An antibody Fv against a polymerase nucleotidyl transferase domain

An arginine on a surface loop marked this site on a polymerase nucleotidyl transferase domain-containing protein, with helices and the chain's C-terminal end nearby. All structures and binding outcomes described here came from computational prediction, and none was measured.

Target sequence: MHKLKEISQRKNERKAKLQASSESILIQLKSMGALKIVLFGSLAIGEVDVNSDLDLLVIMPSSRTGKEWMDIIYEKVERKIASDIIVYSLQEFQQKLPSSSFLQNIMQGKVLYEKTA

Starting Fv: VH: QVQLQQWGAGLLKPSETLSLTCAVYGVSLSGQFWYWIRQPPGKGLEWIGEINSRGSTYYNPSLKSRVTISVDTSKNQFSLKLSSVTAADTAVYYCARLDPEKGRYAGYNTLIWGQGTMVTVSS VL: DIQMTQSPSSLSASVGDRVTITCRASQSIFDFLNWYQQKPGKAPKLLIYAADNLESGVPSRFSGSGSGTDFTLTISSLQPEDFATYYCQQYMTRPWTFGQGTKLEIK

The two are predicted to dock like this:
């Protein structure tokens, strides 16, 4: 009984750290011009374990490629927990979405931010 | 202080290749974004293309078959070549730098412009 | 390509007038829009970035507004040095595109 309570406490602590990290990363990405940020993976479906990572899809303006944006984000954005940040420019995202089951599944995740036009 | 100085031949005949150079002082070309823009006399501005922080280029689709942007890191210069010119290519040509305070990390894409070079294409 | 259409193409006004120039994008560019001023023989000078942010050293009589597809540059009280050509420029999608320009002339 005590071991099950300790495991549950560690999972809850991991979930709280992931949520706090996502909020911090969100603020930074908004300041860089992010258009849309989607949470996916274990945190988005509420199935967090002690080793879960933060999984984010980020849509950026098409002034740069997704690869250029990804390099800037990984260099500049402070991340305190293991994070997988997938980056597309809007144009790349729109071109790929119709034929990508991976992206279609991600878009069923939780939208954390969407910039109003 | 960063400065852009540009030069090249100002008078061309049809079918020749336009060649302009932009020298950069006060910062390395690497890690920055560099641009060419042109303006026909009495007309609006046209973005020609860029060379990014990794040396990759992107050209305006309207010009891409004739445009080459390149760098010479030993001289800290970047250049524009536009092949098969016609009278429609008569313009002032500007080199430019992405504003480092607004551009790379703050998500704004504003430019710091060179002085411009007038290029005339005539027979 | 995103087309940028300015109105009017030219404008006559007197010193002290309030002047409004508009720019329309062919699709949403959110707030990824710059305004430039250009005088004859000179390179363009940035006035406004991100639709409504005044560039350092630009007089407060200049202001920008709008988002999405419709944008406005306003000069609240026109000065002699403001007679120039004005351009909007989008940076949402490459290639970057400019409006055709608005020439502001003295009446």
């Amino acid at each position: 009984m005590h071991k099950l309570k300790e495991i549950s406490q560690r999972k809850n602590e991991r979930k709280a750290k992931l949520q706090a990290s996502s909020e911090s990363i969100l603020i930074q990405l908004k300041s860089m011009g992010a258009l849309k940020i989607v949470l996916f993976g274990s945190l988005a479906i509420g199935e967090v374990d002690v080793n879960s990572d933060l999984d984010l899809l980020v849509i950026m303006p098409s002034s740069r490629t997704g690869k250029e944006w990804m390099d800037i984000i990984y260099e500049k954005v402070e991340r305190k927990i293991a994070s997988d940040i997938i980056v597309y420019s809007l144009q790349e995202f729109q071109q790929k979405l119709p034929s990508s089951s991976f992206l279609q599944n991600i878009m069923q995740g939780k939208v954390l931010y969407e910039k109003t036009a | 202080q960063v400065q852009l100085q540009q030069w090249g031949a100002g008078l061309l005949k049809p079918s020749e290749t336009l060649s302009l150079t932009c020298a950069v002082y006060g910062v390395s070309l690497s890690g920055q974004f560099w641009y060419w823009i042109r303006q026909p006399p009495g007309k609006g501005l046209e973005w020609i293309g860029e060379i990014n922080s990794r040396g990759s280029t992107y050209y305006n689709p309207s010009l891409k078959s004739r445009v080459t942007i390149s760098v010479d890191t030993s001289k800290n210069q970047f250049s524009l070549k536009l092949s098969s010119v016609t009278a429609a290519d008569t313009a002032v040509y500007y080199c430019a730098r992405l504003d480092p305070e607004k551009g790379r990390y703050a998500g704004y894409n504003t430019l710091i412009w060179g002085q411009g070079t007038m290029v005339t294409v005539s027979s | 390509d995103i087309q940028m259409t300015q109105s009017p193409s030219s404008l006559s006004a007197s010193v002290g007038d309030r002047v409004t120039i508009t720019c329309r994008a062919s699709q949403s560019i959110f707030d990824f829009l710059n305004w430039y001023q250009q005088k004859p023989g000179k390179a363009p000078k940035l006035l406004i970035y991100a639709a409504d942010n005044l560039e350092s050293g630009v007089p407060s009589r200049f202001s920008g507004s709008g988002s999405g597809t419709d944008f406005t540059l306003t000069i609240s009280s026109l000065q002699p040095e403001d007679f120039a050509t004005y351009y909007c420029q989008q940076y949402m999608t490459r290639p970057w595109t400019f409006g055709q320009g608005t020439k502001l002339e003295i009446k």

Residues are numbered sequentially along each chain. Antibody residues carry VH or VL, and all others belong to the target. Each design was compared with the parent sequence, the best found up to that point.

1. VL F32A with VL M92K was predicted to be severely damaging. In the parent sequence, VL Phe32 (CDR-L1) lay against Gly33, Leu35, Pro61 and Lys115. VL Met92 (CDR-L3) covered Leu35, Pro61 and Leu90, while its backbone hydrogen-bonded to those of Ser62 and Ser63. The design could not be placed reliably on the target. Removing a ring and adding a charge could each have spoiled this largely nonpolar patch.

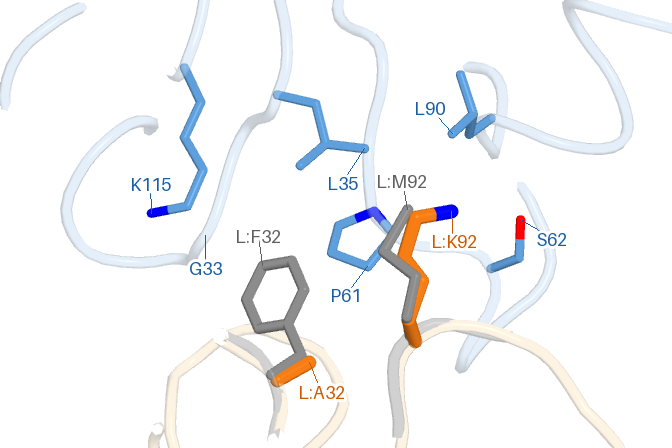
VL M92K and VL F32A are overlaid on the parent pose near Leu35, Pro61 and Leu90, with old side chains gray, new ones orange and target residues blue. Throughout, dashed lines are the polar contacts of just the one model drawn; the text goes by what most predictions agree on, which may be fewer bonds.

2. With VH L98F and VL F30I, the Fv was less likely to bind, by the model. VH Leu98 (CDR-H3) had only grazed Arg64, whereas VL Phe30 (CDR-L1) had rested on Leu35, Lys115, Thr116 and Ala117. No dependable pose emerged. Branched isoleucine may have covered that surface less well than a flat ring, although the bulkier VH residue could also have been responsible.

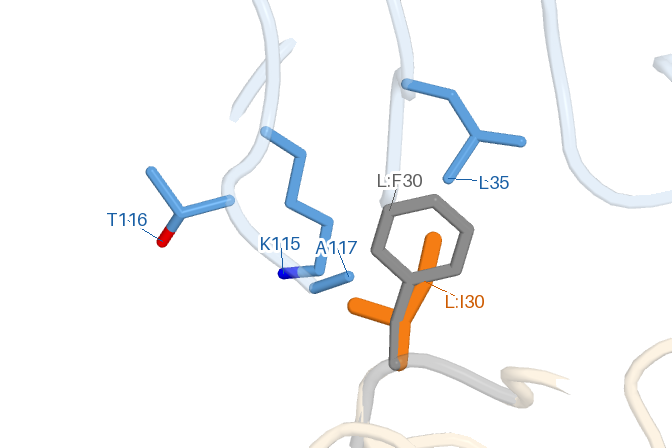
VL F30I is overlaid on the parent pose beside Leu35, Lys115, Thr116 and Ala117.

3. VH R104L had a positive predicted effect and entered the parent sequence. VH Arg104 (CDR-H3) had formed a salt bridge with Glu75, while the leucine merely brushed Ser31. So faint a contact did not explain the gain, but the salt bridge was evidently dispensable. Exposed ion pairs often contribute little, because water competes for both charges.

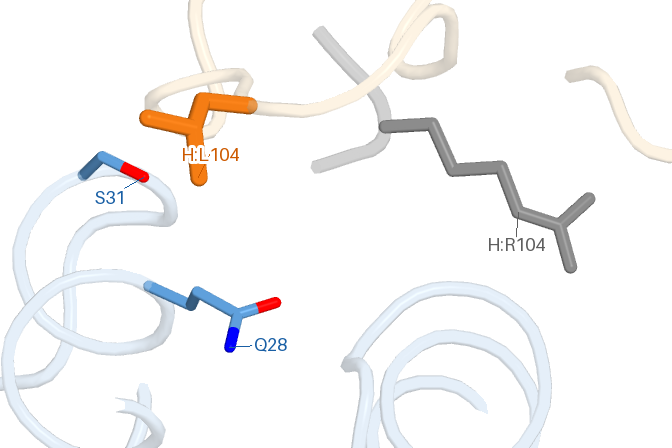
VH R104L is shown in the new pose near Gln28 and Ser31.

4. The predicted effect of VL D31Y was strongly negative. VL Asp31 (CDR-L1) had paired with Lys115, and with tyrosine the model found no convincing arrangement. This lone substitution suggested that the acid mattered, perhaps because it compensated a lysine flanked by the neighboring VL rings. The bulk of tyrosine may have added to the cost.

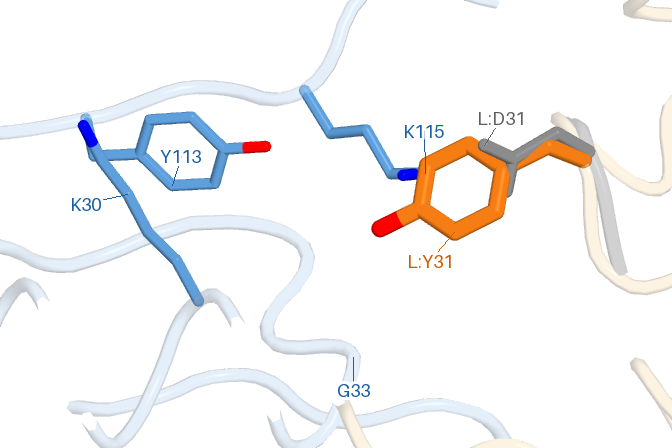
VL D31Y is overlaid on the parent pose near Lys30, Tyr113 and Lys115.

5. Combining VH F33V and VL F32A made the Fv far less likely to bind, by the model. VH Phe33 (CDR-H1) had leaned on Arg64, and VL Phe32 on the patch around Leu35 and Pro61. The pose became uncertain. Both smaller side chains probably gave up packing surface, and their shares of the loss could not be separated.

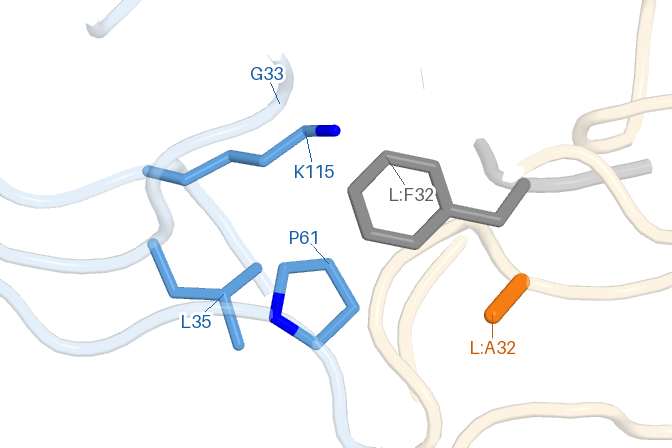
VL F32A is shown with Gly33, Leu35, Pro61 and Lys115.

6. VH L104R together with VL F32G was predicted to be very harmful, and no reliable complex was obtained. The first substitution undid the gain of design 3, replacing the leucine near Ser31. Since arginine there had allowed a defined pose in the starting Fv, suspicion fell mainly on the glycine, which left no side chain to cover Leu35 and Pro61.

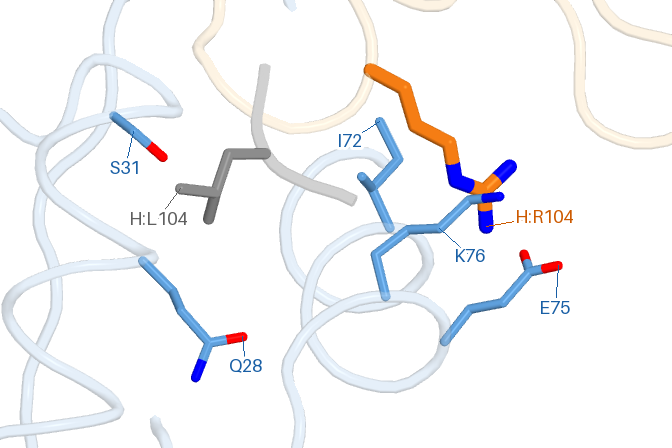
VH L104R is overlaid on the parent pose near Ser31, Ile72, Glu75 and Lys76.

7. VH L104F and VH A106F were predicted to be tolerated, with no clear change, and were not carried forward. The old CDR-H3 side chains had lightly touched Ser31 and, for VH Ala106, Met32. Both new rings only skimmed Met32. There appeared to be room here, but added bulk found little to pack against.

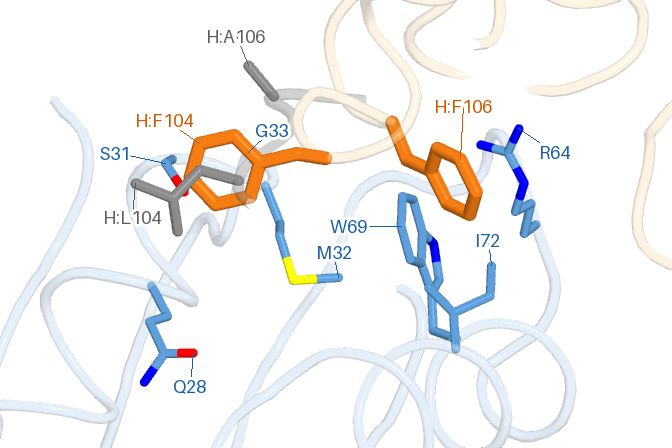
VH L104F and VH A106F are shown near Ser31, Met32, Trp69 and Ile72.

8. VL T93L was predicted to be highly damaging. Both threonine and leucine at this CDR-L3 position sat against Ser62, so the contacts did not account for the result. A purely aliphatic side chain may have suited this polar loop less well than one bearing a hydroxyl.

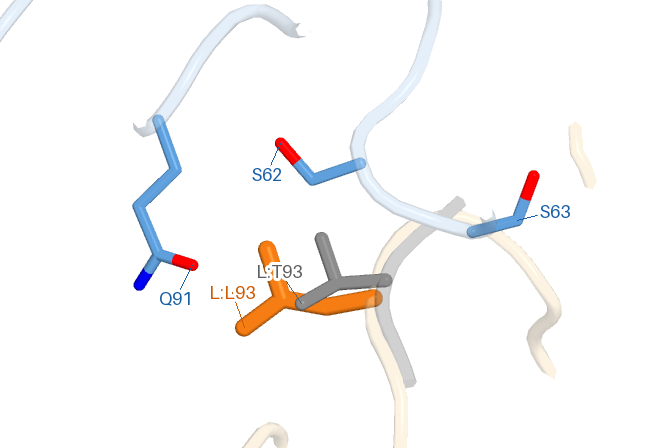
VL T93L is shown beside Ser62, Ser63 and Gln91.

9. For VH E101G with VL F32R, the predicted effect was sharply negative. The parent sequence had a salt bridge from VH Glu101 (CDR-H3) to Lys76, along with the VL Phe32 ring against Leu35, Pro61 and Lys115. The design had no trustworthy pose. Arginine may have been repelled by Lys115, but the lost acid could have contributed too.

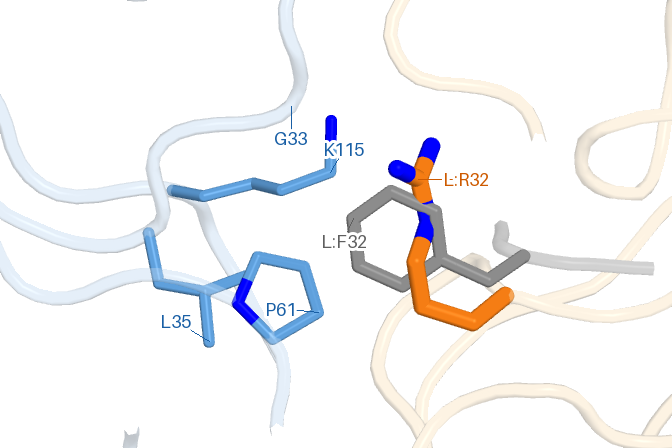
VL F32R is shown with Gly33, Leu35, Pro61 and Lys115.

10. VL F30S plus VL M92E left the Fv much less likely to bind, by the model, and its placement unresolved. Both original side chains had packed on Leu35, with the ring extending to Ala117 and the methionine to Leu90. Small polar serine and charged glutamate were both plausible misfits for these greasy contacts.

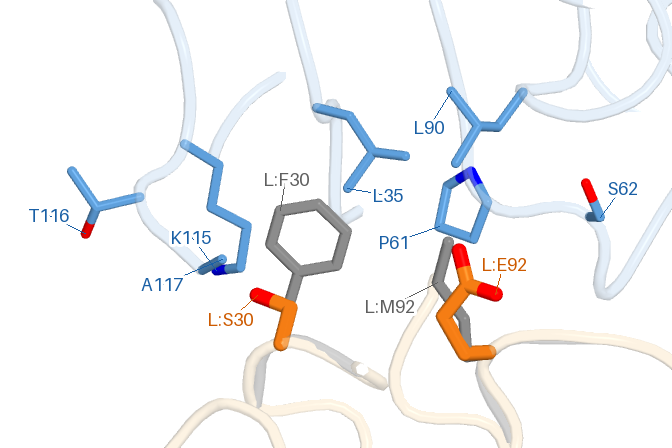
VL M92E and VL F30S are overlaid on the parent pose near Leu35, Pro61, Leu90 and Lys115.

11. VH Y108T and VL F30Y were predicted to be advantageous, and both joined the parent sequence. VH position 108 (CDR-H3) made no persistent target contact before or after. VL Tyr30 kept the phenylalanine's packing on Leu35, Lys115, Thr116 and Ala117, so the hydroxyl was accommodated. The unchanged contacts did not reveal which substitution helped.

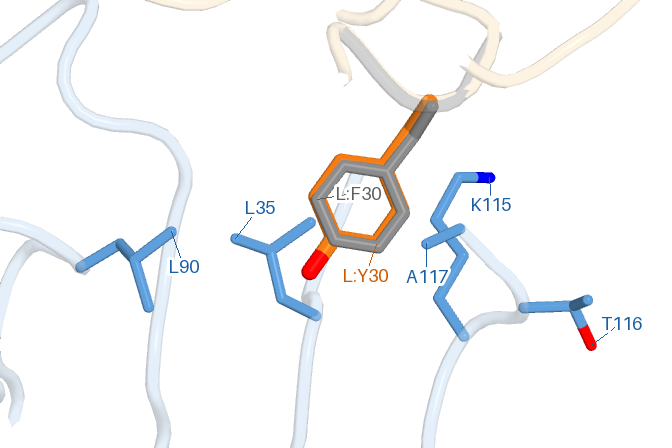
VL F30Y is shown against Leu35, Lys115, Thr116 and Ala117.

12. VH G103S was predicted to be harmful. In the current parent sequence, VH Gly103 (CDR-H3) had no lasting target contact, and serine added only a glancing touch on Arg64. The contacts gave no clear cause, though glycine may have allowed a backbone shape that serine disfavored.

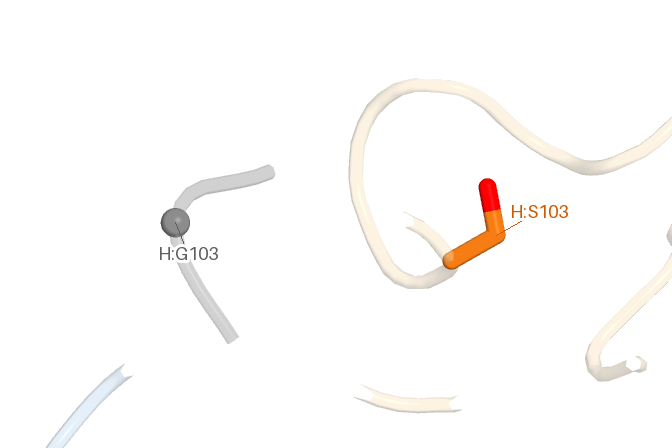
VH G103S is shown in the new pose, with no target residue close enough to be drawn.

13. VH T110L with VL T93Y was predicted to be helpful, and the pair was carried forward. Neither residue at VH position 110 (CDR-H3) touched the target consistently. VL Tyr93 retained Ser62 and also reached Gln91, where a ring with a polar tip may have fitted better than the leucine of design 8. Elsewhere, VH Tyr105 gained a backbone hydrogen bond to Arg64 and packing on Lys76, and VH Ala106 met Trp69. A like-charge approach between VH Glu50 and Glu68 disappeared, as did a salt bridge from VH Arg54 to Asp71. Neither substitution could be credited alone.

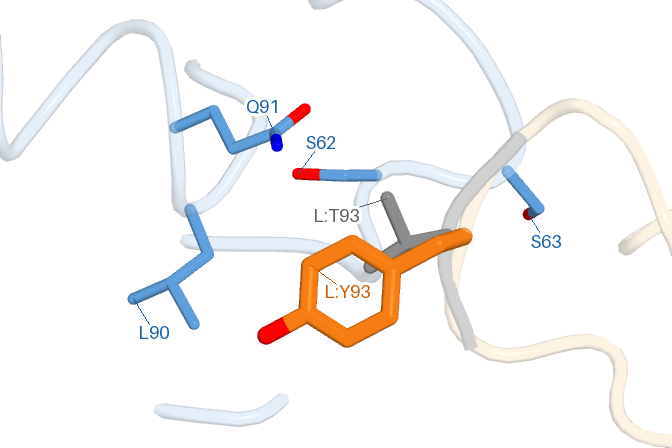
VL T93Y is shown with Ser62, Ser63, Leu90 and Gln91.

14. The model rated an Fv carrying VH F33Y and VL D52S far less likely to bind. VH Phe33 had packed on Arg64 and Ile72, while VL Asp52 (CDR-L2) had no stable target contact. No credible pose remained. The added hydroxyl may have been crowded or buried without a partner, though an indirect effect of the VL substitution remained possible.

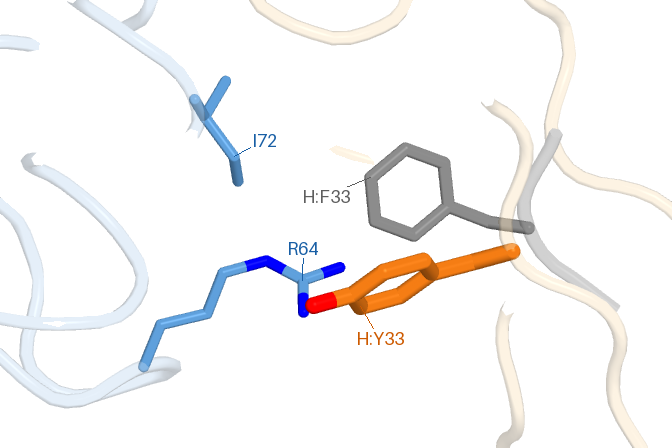
VH F33Y is overlaid on the parent pose beside Arg64 and Ile72.

15. VL Y30R had a large negative predicted effect. Arginine still touched Ala117 and hydrogen-bonded to the Lys115 backbone, but the ring's packing on Leu35, Lys115 and Thr116 was lost, as was the contact of VH Ala106 with Trp69. A hydrogen bond apparently could not replace broad aromatic coverage, and a positive charge near Lys115 may have cost more.

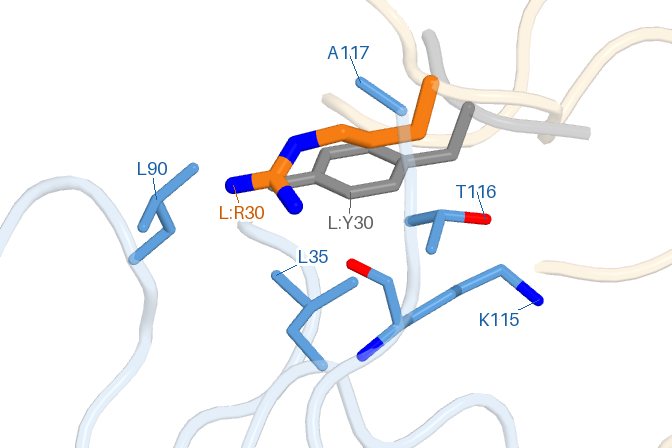
VL Y30R is shown with Leu35, Lys115, Thr116 and Ala117.

Design 13 was the best overall. It carried VH R104L, VH Y108T, VH T110L, VL F30Y and VL T93Y, had a confidently modelled interface, and was predicted to be far more likely to bind than the starting Fv.

Final Fv: VH: QVQLQQWGAGLLKPSETLSLTCAVYGVSLSGQFWYWIRQPPGKGLEWIGEINSRGSTYYNPSLKSRVTISVDTSKNQFSLKLSSVTAADTAVYYCARLDPEKGLYAGTNLLIWGQGTMVTVSS VL: DIQMTQSPSSLSASVGDRVTITCRASQSIYDFLNWYQQKPGKAPKLLIYAADNLESGVPSRFSGSGSGTDFTLTISSLQPEDFATYYCQQYMYRPWTFGQGTKLEIK

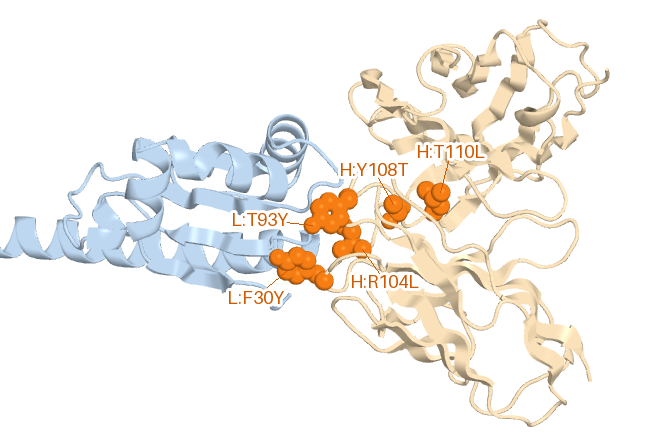
The final complex is shown with the target pale blue, the Fv pale orange and side chains that differ from the start as orange spheres.

The predictions favored covering the surface around Leu35, Pro61 and Leu90 with aromatic rings at VL positions 30 and 32 and methionine at VL position 92, with VL Asp31 paired to Lys115. Every design that replaced VL Phe32 or VL Met92 fared much worse, although always with a second substitution present. The Ser62 and Ser63 loop was held by backbone hydrogen bonds from VL Met92 and VL Arg94, with VL Tyr93 alongside. In the final model, Arg64 was met by the VH Phe33 ring and a salt bridge from VH Glu50, Glu68 by VL Arg94, and the helical face of Trp69, Ile72 and Lys76 by VH Tyr105.

The predictions also preferred glycine to serine at VH position 103, and leucine to arginine at VH position 104. They argued against small or charged residues on the Leu35 patch, loss of the acid beside Lys115, and leucine at VL position 93.